# Designing a minibinder against a MarR family regulator

The target is a MarR family winged helix-turn-helix transcriptional regulator from Lactobacillaceae.

Target sequence: MAEIRQIDGKLCFGIYNANKKFNRFYQHVLGNYGLTYPQYAVMLVLWKHTPITVRELGSYVDLDSGTLTPLLKRLQKNGWVIKSRSTKDERVVNINITDYAKKWNKKFMHMLISVLIFWV

Starting binder sequence: SLLSDSEQDDVTIALARIAAEKSEGVYLTIEFALKYFGFDDPETRRFAQREAREARADAEYYWRIYRYLKRLKQ

In silico complex, binder last:
């Protein structure tokens, strides 16, 4: 038993490598849909809580407007969300999801389940 | 050292179990994605299948180490 402790470093690297493979797999899969992980997290909120203001969305994801605004601009460019200004108050920006994004809701809920399997 | 020989062996055995469980987790999560998420693109499907095979092989490797270490401690 005493001599086998020499493999602790190899075993620690194995654990690190498994986490790295997990992250690489999901980065690859999300990338095929034009999503980063923060964008995916935002879409998880939007699938449940649209229509929503940018301010309200920031509260759910704990992101300030400086981070959230360019993220939402990219999501709109890639066809996931629609931004609109309130007709009553042009300072209020409303977020809706597109029909394209609605199509993927169930499929990406299955992806959330697979992420949870790794962490349990 | 701060740990006894027996405690150090227990740490090594725990590391082997964790490495095996994490590698198996990679395999299981990819297999779930292949079955229920699906991949329309054949290149992405092949990538997922390769990654699942590698993770399964890693899991088998670390489970063999774990079982060997457990037997030695008996």
């Amino acid at each position: 038993m005493a001599e086998i402790r020499q493999i602790d470093g190899k075993l620690c690297f194995g654990i690190y490598n498994a986490n790295k493979k997990f992250n690489r797999f999901y980065q690859h899969v999300l990338g095929n849909y034009g999503l980063t992980y923060p964008q995916y997290a935002v879409m998880l909120v939007l699938w449940k809580h649209t229509p929503i203001t940018v301010r309200e969305l920031g509260s759910y994801v704990d992101l300030d407007s400086g981070t959230l605004t360019p993220l939402l601009k990219r999501l709109q460019k890639n066809g996931w969300v629609i931004k609109s200004r309130s007709t009553k108050d042009e300072r209020v920006v409303n977020i809706n999801i597109t029909d394209y994004a609605k199509k993927w809701n169930k499929k990406f809920m299955h992806m959330l389940i697979s992420v949870l399997i790794f962490w349990v | 050292s701060l740990l006894s020989d027996s405690e150090q062996d227990d740490v090594t055995i725990a590391l082997a179990r964790i490495a095996a469980e994490k590698s198996e987790g990679v395999y299981l999560t990819i297999e779930f994605a292949l079955k229920y998420f699906g991949f329309d693109d054949p290149e992405t499907r092949r990538f997922a299948q390769r990654e699942a095979r590698e993770a399964r092989a890693d899991a088998e490797y670390y489970w063999r180490i774990y079982r060997y270490l457990k037997r030695l401690k008996q």

All structures and binding outcomes here are computed predictions, not measurements.

## Design 1: I30R

What happens when I30R puts a charge into the binder's first helix?

Result: The mutation is predicted to be very harmful. I30 rests against the target's F25, whereas the arginine variant has no reliable placement on the target. A long, charged side chain probably suits this hydrophobic contact poorly. The starting binder remains the parent sequence.

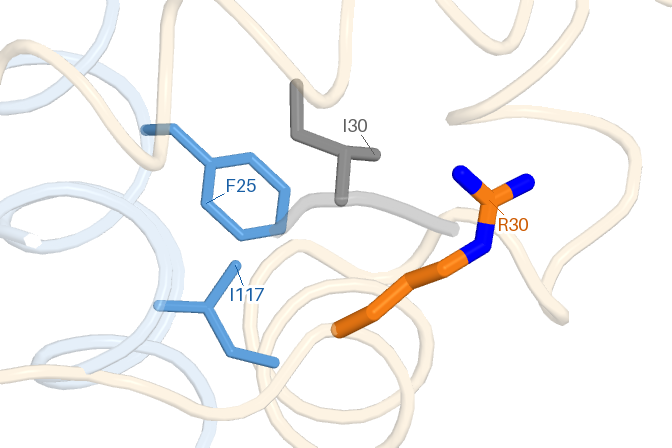
I30R, overlaid on the earlier pose near target F25 and I117, with the old side chain gray, the new one orange and target residues blue. Only one of the repeated predictions is pictured each time, with dashes for its possible hydrogen bonds; the text follows the consensus of the predictions, so the two can differ.

## Design 2: D58E

Does it matter if D58E lengthens an acidic side chain in the second helix?

Result: The predicted effect is neutral. D58 forms a salt bridge with target K21, while E58 only grazes target N17 and K21. Binder E51 now pairs with that lysine, which may compensate. The parent sequence keeps D58.

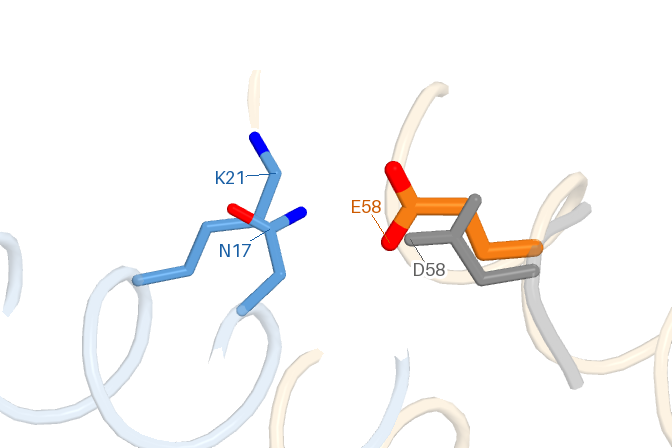
D58E beside target N17 and K21.

## Design 3: V26A

How does the first helix respond to the smaller side chain of V26A?

Result: This design is a poorer predicted binder and is set aside. V26 nestles against target A18 and F118; with alanine, the modelled binding position becomes uncertain. Losing valine's methyl groups plausibly leaves this nonpolar patch underfilled.

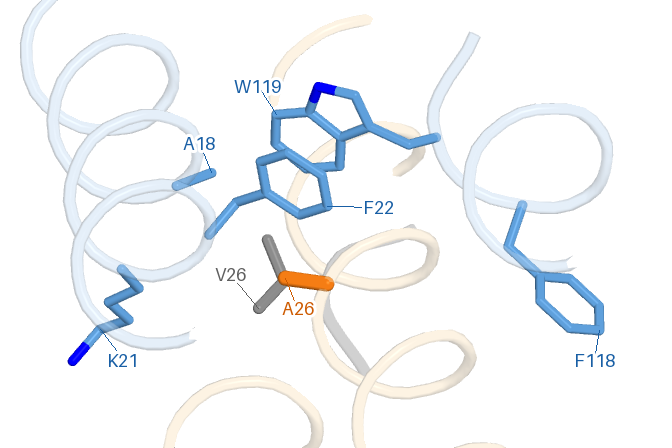
V26A among target A18, K21, F22, F118 and W119.

## Design 4: D5R/A19D/F47M

What comes of D5R/A19D/F47M, which alters both helices at once?

Result: The combination is predicted to be strongly deleterious and is dropped. In the parent sequence, D5 forms a salt bridge with target R5, A19 brushes target L11 and I15, and F47 lies against target F25 and H28. The variant has no dependable docked arrangement. Charge repulsion, an acid beside hydrophobic residues and a lost aromatic ring could each contribute, but their effects cannot be separated.

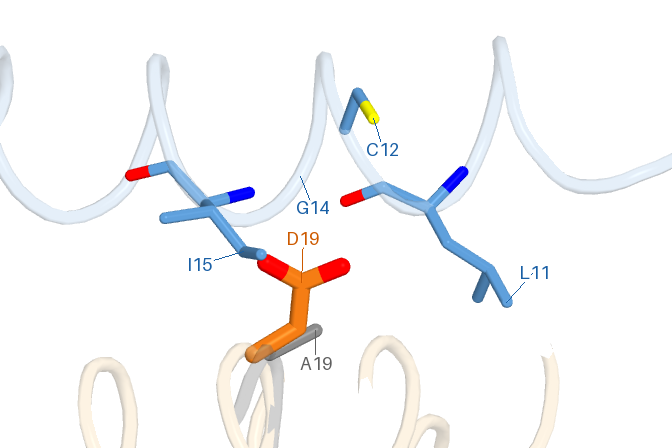
A19D, overlaid on the earlier pose near target L11, C12, G14 and I15.

## Design 5: E60A

What if E60A removes a charge from the second helix?

Result: The mutation is predicted to be harmless, with no clear gain. Neither side chain touches the target consistently, which probably explains the tolerance. Binder K22 and V26 shift from target F118 to W119 without changing the outcome. E60 stays.

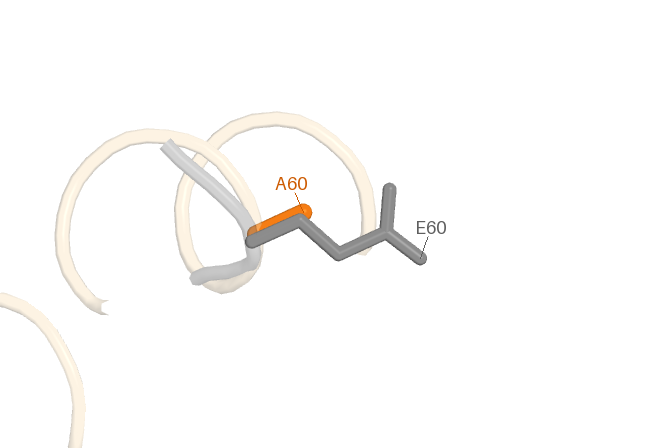
E60A, with no target residue close enough to draw.

## Design 6: T29S

Can a single methyl group, removed from the first helix by T29S, make a difference?

Result: T29S is predicted to be beneficial. T29 touches target F22 and hydrogen-bonds to target Y26 and the backbone of S114. S29 gives up F22 but lies against Y26, bonding to it through the binder's backbone, and hydrogen-bonds to the target backbone at both S114 and F118. Serine keeps the hydroxyl with less bulk, which may allow a closer fit. This design becomes the parent sequence.

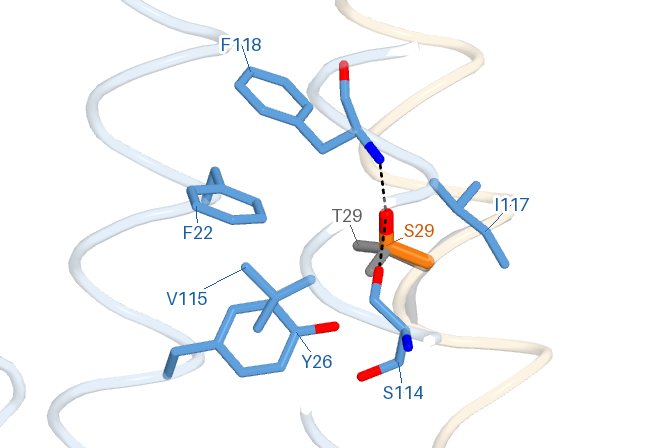
T29S among target F22, Y26, S114, V115, I117 and F118.

## Design 7: A33M

One helical turn further along, what does the longer side chain of A33M do?

Result: The design is a better predicted binder. A33 scarcely reaches target Y26 and S114, whereas M33 settles against target F25, Y26, M111 and S114. Flexible, nonpolar methionine appears to fill space that alanine leaves empty. Nearby contacts also rearrange, with binder V26 exchanging target F118 for F22 and W119. M33 joins S29 in the parent sequence.

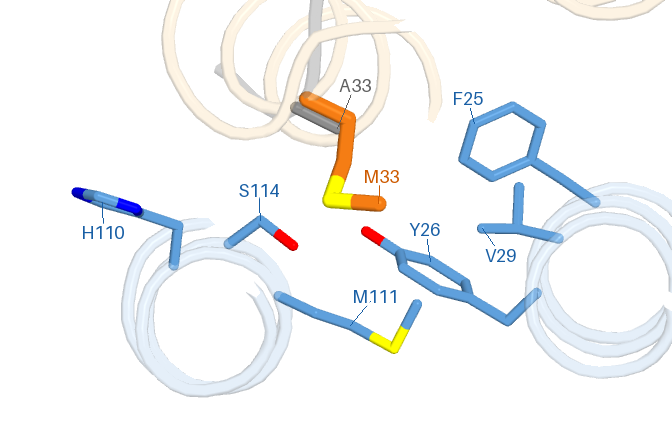
A33M among target F25, Y26, V29, H110, M111 and S114.

## Design 8: F37Q

How does F37Q, an amide in place of a ring at the end of the first helix, fare?

Result: Its predicted effect is severely deleterious. F37 sits among target V29, Y33, K107, F108 and M111. Q37 hydrogen-bonds to Y33 and still touches K107, but loses the rest. The new bond apparently cannot repay the lost hydrophobic packing, and F37 is retained.

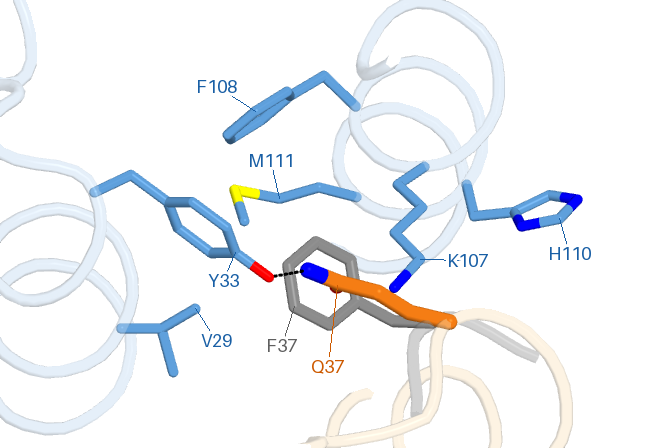
F37Q among target V29, Y33, K107, F108, H110 and M111.

## Design 9: D5Y

What follows when D5Y places an aromatic ring near the binder's N-terminus?

Result: The change is predicted to be neutral and is not adopted. D5 has already lost its original salt bridge in the current parent sequence, and Y5 finds no lasting contact either. Binder Y61 loses its hydrogen bond to target K10 at no evident cost.

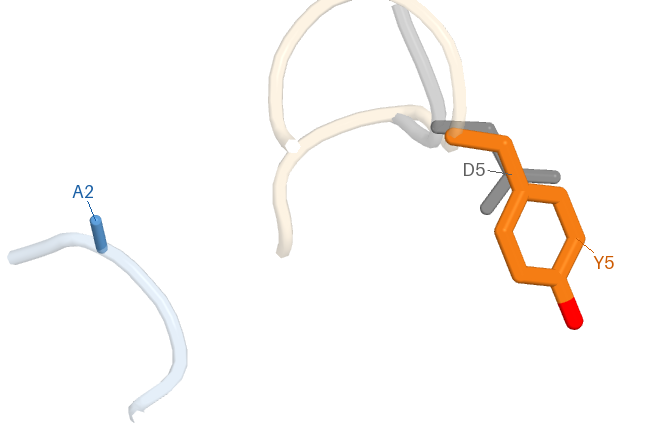
D5Y near target A2.

## Design 10: Y36W

Does the larger ring of Y36W matter late in the first helix?

Result: Tryptophan is predicted to be harmless but no better. Both side chains lean on target H110, and the extra ring surface finds no new partner. The parent sequence is unchanged.

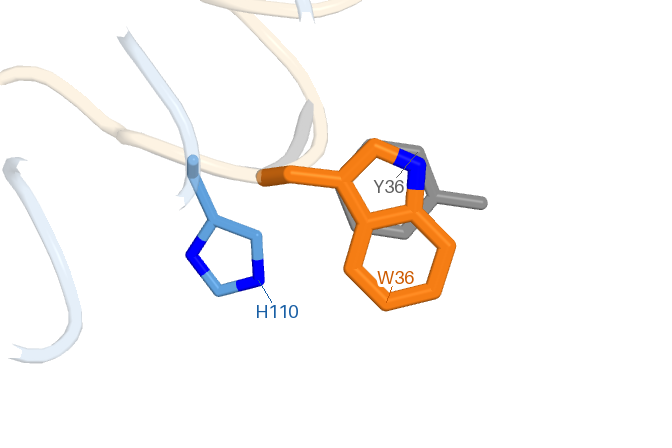
Y36W beside target H110.

## Design 11: F32S/Y36H/D58V

What happens when F32S/Y36H/D58V shrinks two aromatic residues and removes a charge?

Result: Together, the mutations are predicted to be helpful. F32 spreads over target H110, I113, S114 and F118, while S32 touches only S114 and hydrogen-bonds to it. H36 keeps tyrosine's contact with target H110. V58 gives up aspartate's faint contacts with target N17 and K21. Elsewhere, binder K22 and V26 return to target F118.

A small polar residue may suit the surface at S114, but no mutation here is tested alone, so the credit belongs to the set. All three enter the parent sequence.

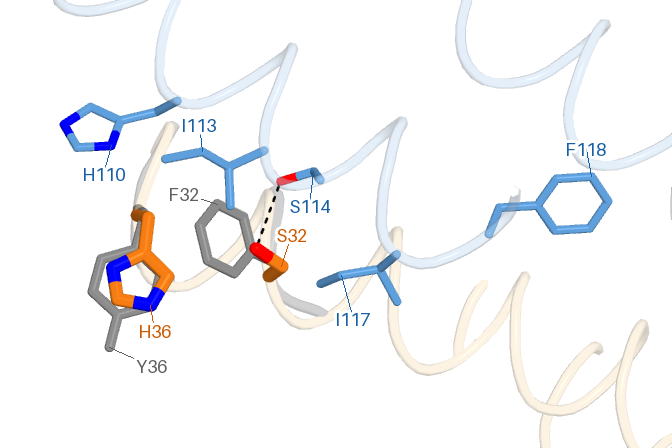
F32S and Y36H near target H110, I113, S114, I117 and F118.

## Design 12: E51I

How does the second helix take E51I, a swap from acidic to hydrophobic?

Result: This design is a much poorer predicted binder. E51 both forms a salt bridge with target K21 and lies against target F25; with I51, no trustworthy complex emerges. Isoleucine cannot pair with lysine, and its branched shape may also fit badly. E51 stays.

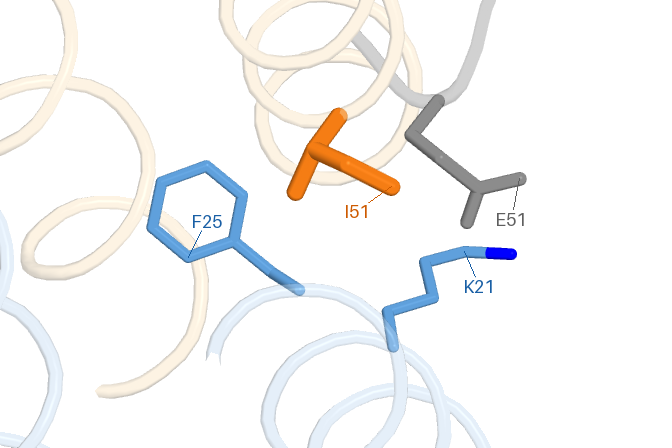
E51I beside target K21 and F25.

## Design 13: I30F

What does I30F, an aromatic substitution in the first helix, bring?

Result: Phenylalanine is predicted to be very harmful, so I30 remains. Both residues contact target F25, and the contacts alone do not explain the loss. Since arginine also fares badly here, the site may have little room for anything larger than isoleucine.

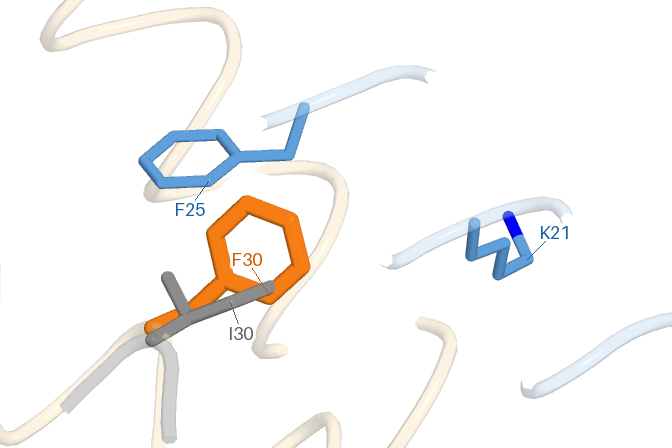
I30F beside target K21 and F25.

## Design 14: Q8H/D9T/A48F

What is the effect of Q8H/D9T early in the first helix, combined with A48F in the second?

Result: The prediction is strongly deleterious, and none is carried forward. In the parent sequence, Q8 touches target R5, D9 forms a salt bridge with it, and A48 sits against target F25. The variant's placement is unreliable. Losing the charge pair or crowding F25 could be responsible, though no single mutation can be blamed.

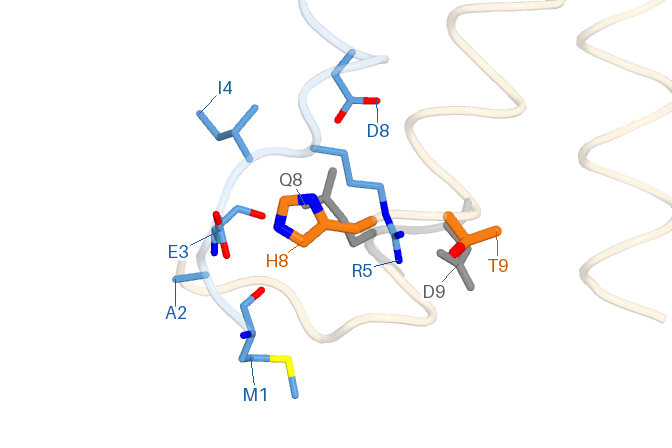
Q8H and D9T, overlaid on the earlier pose near target M1, A2, E3, I4, R5 and D8.

## Design 15: A55G

What if A55G removes a methyl group from the middle of the second helix?

Result: The design is a far poorer predicted binder and is discarded. A55 rests against target K21, and the glycine variant cannot be positioned with confidence. Glycine removes that small contact and also tends to destabilize helices; either may matter.

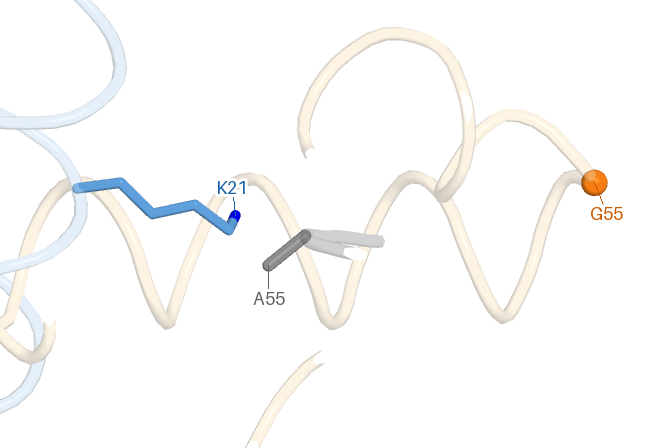
A55G, overlaid on the earlier pose beside target K21.

## Design 16: I18M

Does I18M, which unbranches a side chain in the first helix, change anything?

Result: The swap is predicted to be neutral. Methionine meets target I15 just as isoleucine does, suggesting that this hydrophobic contact accepts more than one shape. The parent sequence keeps I18.

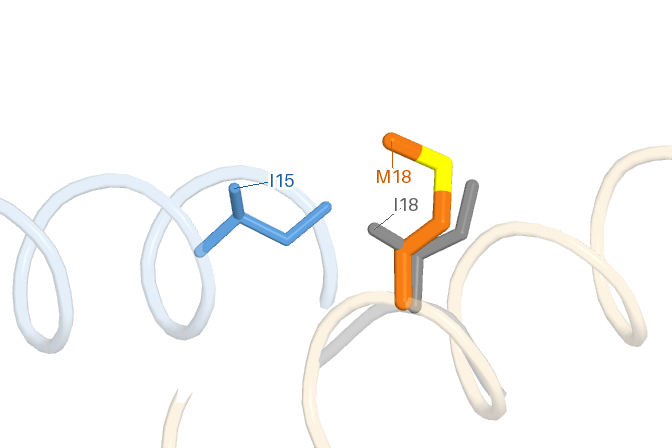
I18M beside target I15.

## Design 17: T44E

How does T44E, an added acid early in the second helix, perform?

Result: It is predicted to be harmless, without a real advantage. T44 hydrogen-bonds to target N32, and E44 bonds to both N32 and H28. The added bond may gain little because water competes for polar groups. T44 is retained.

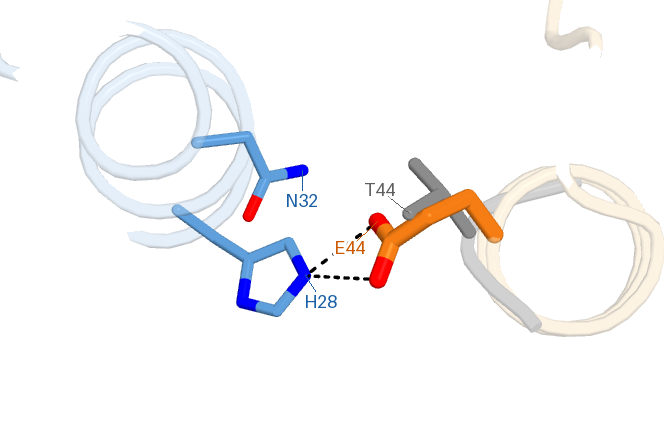
T44E beside target H28 and N32.

## Design 18: A19I

What does the extra bulk of A19I do in the first helix?

Result: A19I is predicted to be highly deleterious and is not kept. A19 only skims target L11 and I15, while I19 presses against both and against target G14. However, binder L15 loses target D8 and C12, and binder A16 loses target L11. Isoleucine seems to wedge the neighboring surfaces apart, so a light contact need not mean spare room.

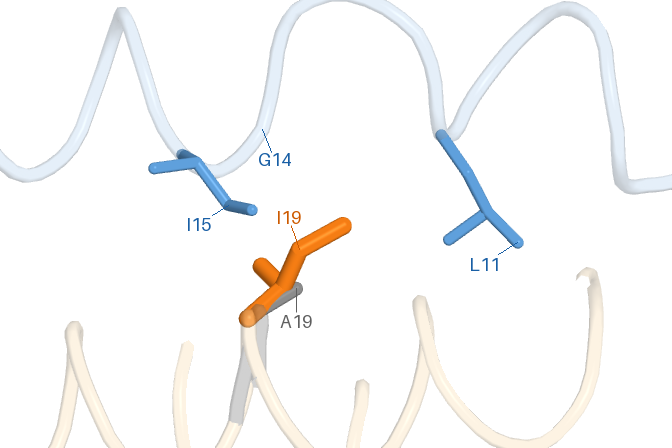
A19I beside target L11, G14 and I15.

## The final design

The best design is design 11, which carries T29S/F32S/A33M/Y36H/D58V. It is a far better predicted binder than the start, with a confidently modelled interface.

Final sequence: SLLSDSEQDDVTIALARIAAEKSEGVYLSIESMLKHFGFDDPETRRFAQREAREARAVAEYYWRIYRYLKRLKQ

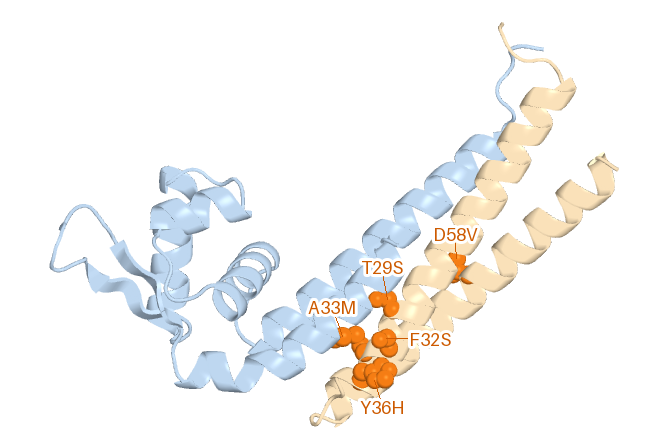
The final complex, with the target pale blue, the binder pale orange and side chains that differ from the start as orange spheres.

## What this target wants from a binder

The predictions favor closely fitted hydrophobic side chains along the binder's first helix: valine at 26 against target A18 and F118, isoleucine at 30 against target F25, methionine at 33 reaching target Y26 and M111, and phenylalanine at 37 among target V29, Y33, F108 and M111. Beside these, they favor serine at 29, hydrogen-bonding near target Y26 and S114. S32, H36 and V58 are supported only as a group.

On the second helix, the predictions favor glutamate at 51 and alanine at 55, both facing target K21. Binder positions 5, 18, 36, 44, 58 and 60 tolerate the single substitutions tried.

The changes to avoid are trimming V26, making F37 polar, replacing E51 with a hydrophobic residue, putting glycine at 55 and adding bulk at 19 or 30. Extra contacts alone do not assure better predicted binding: a side chain must fit without displacing its neighbors.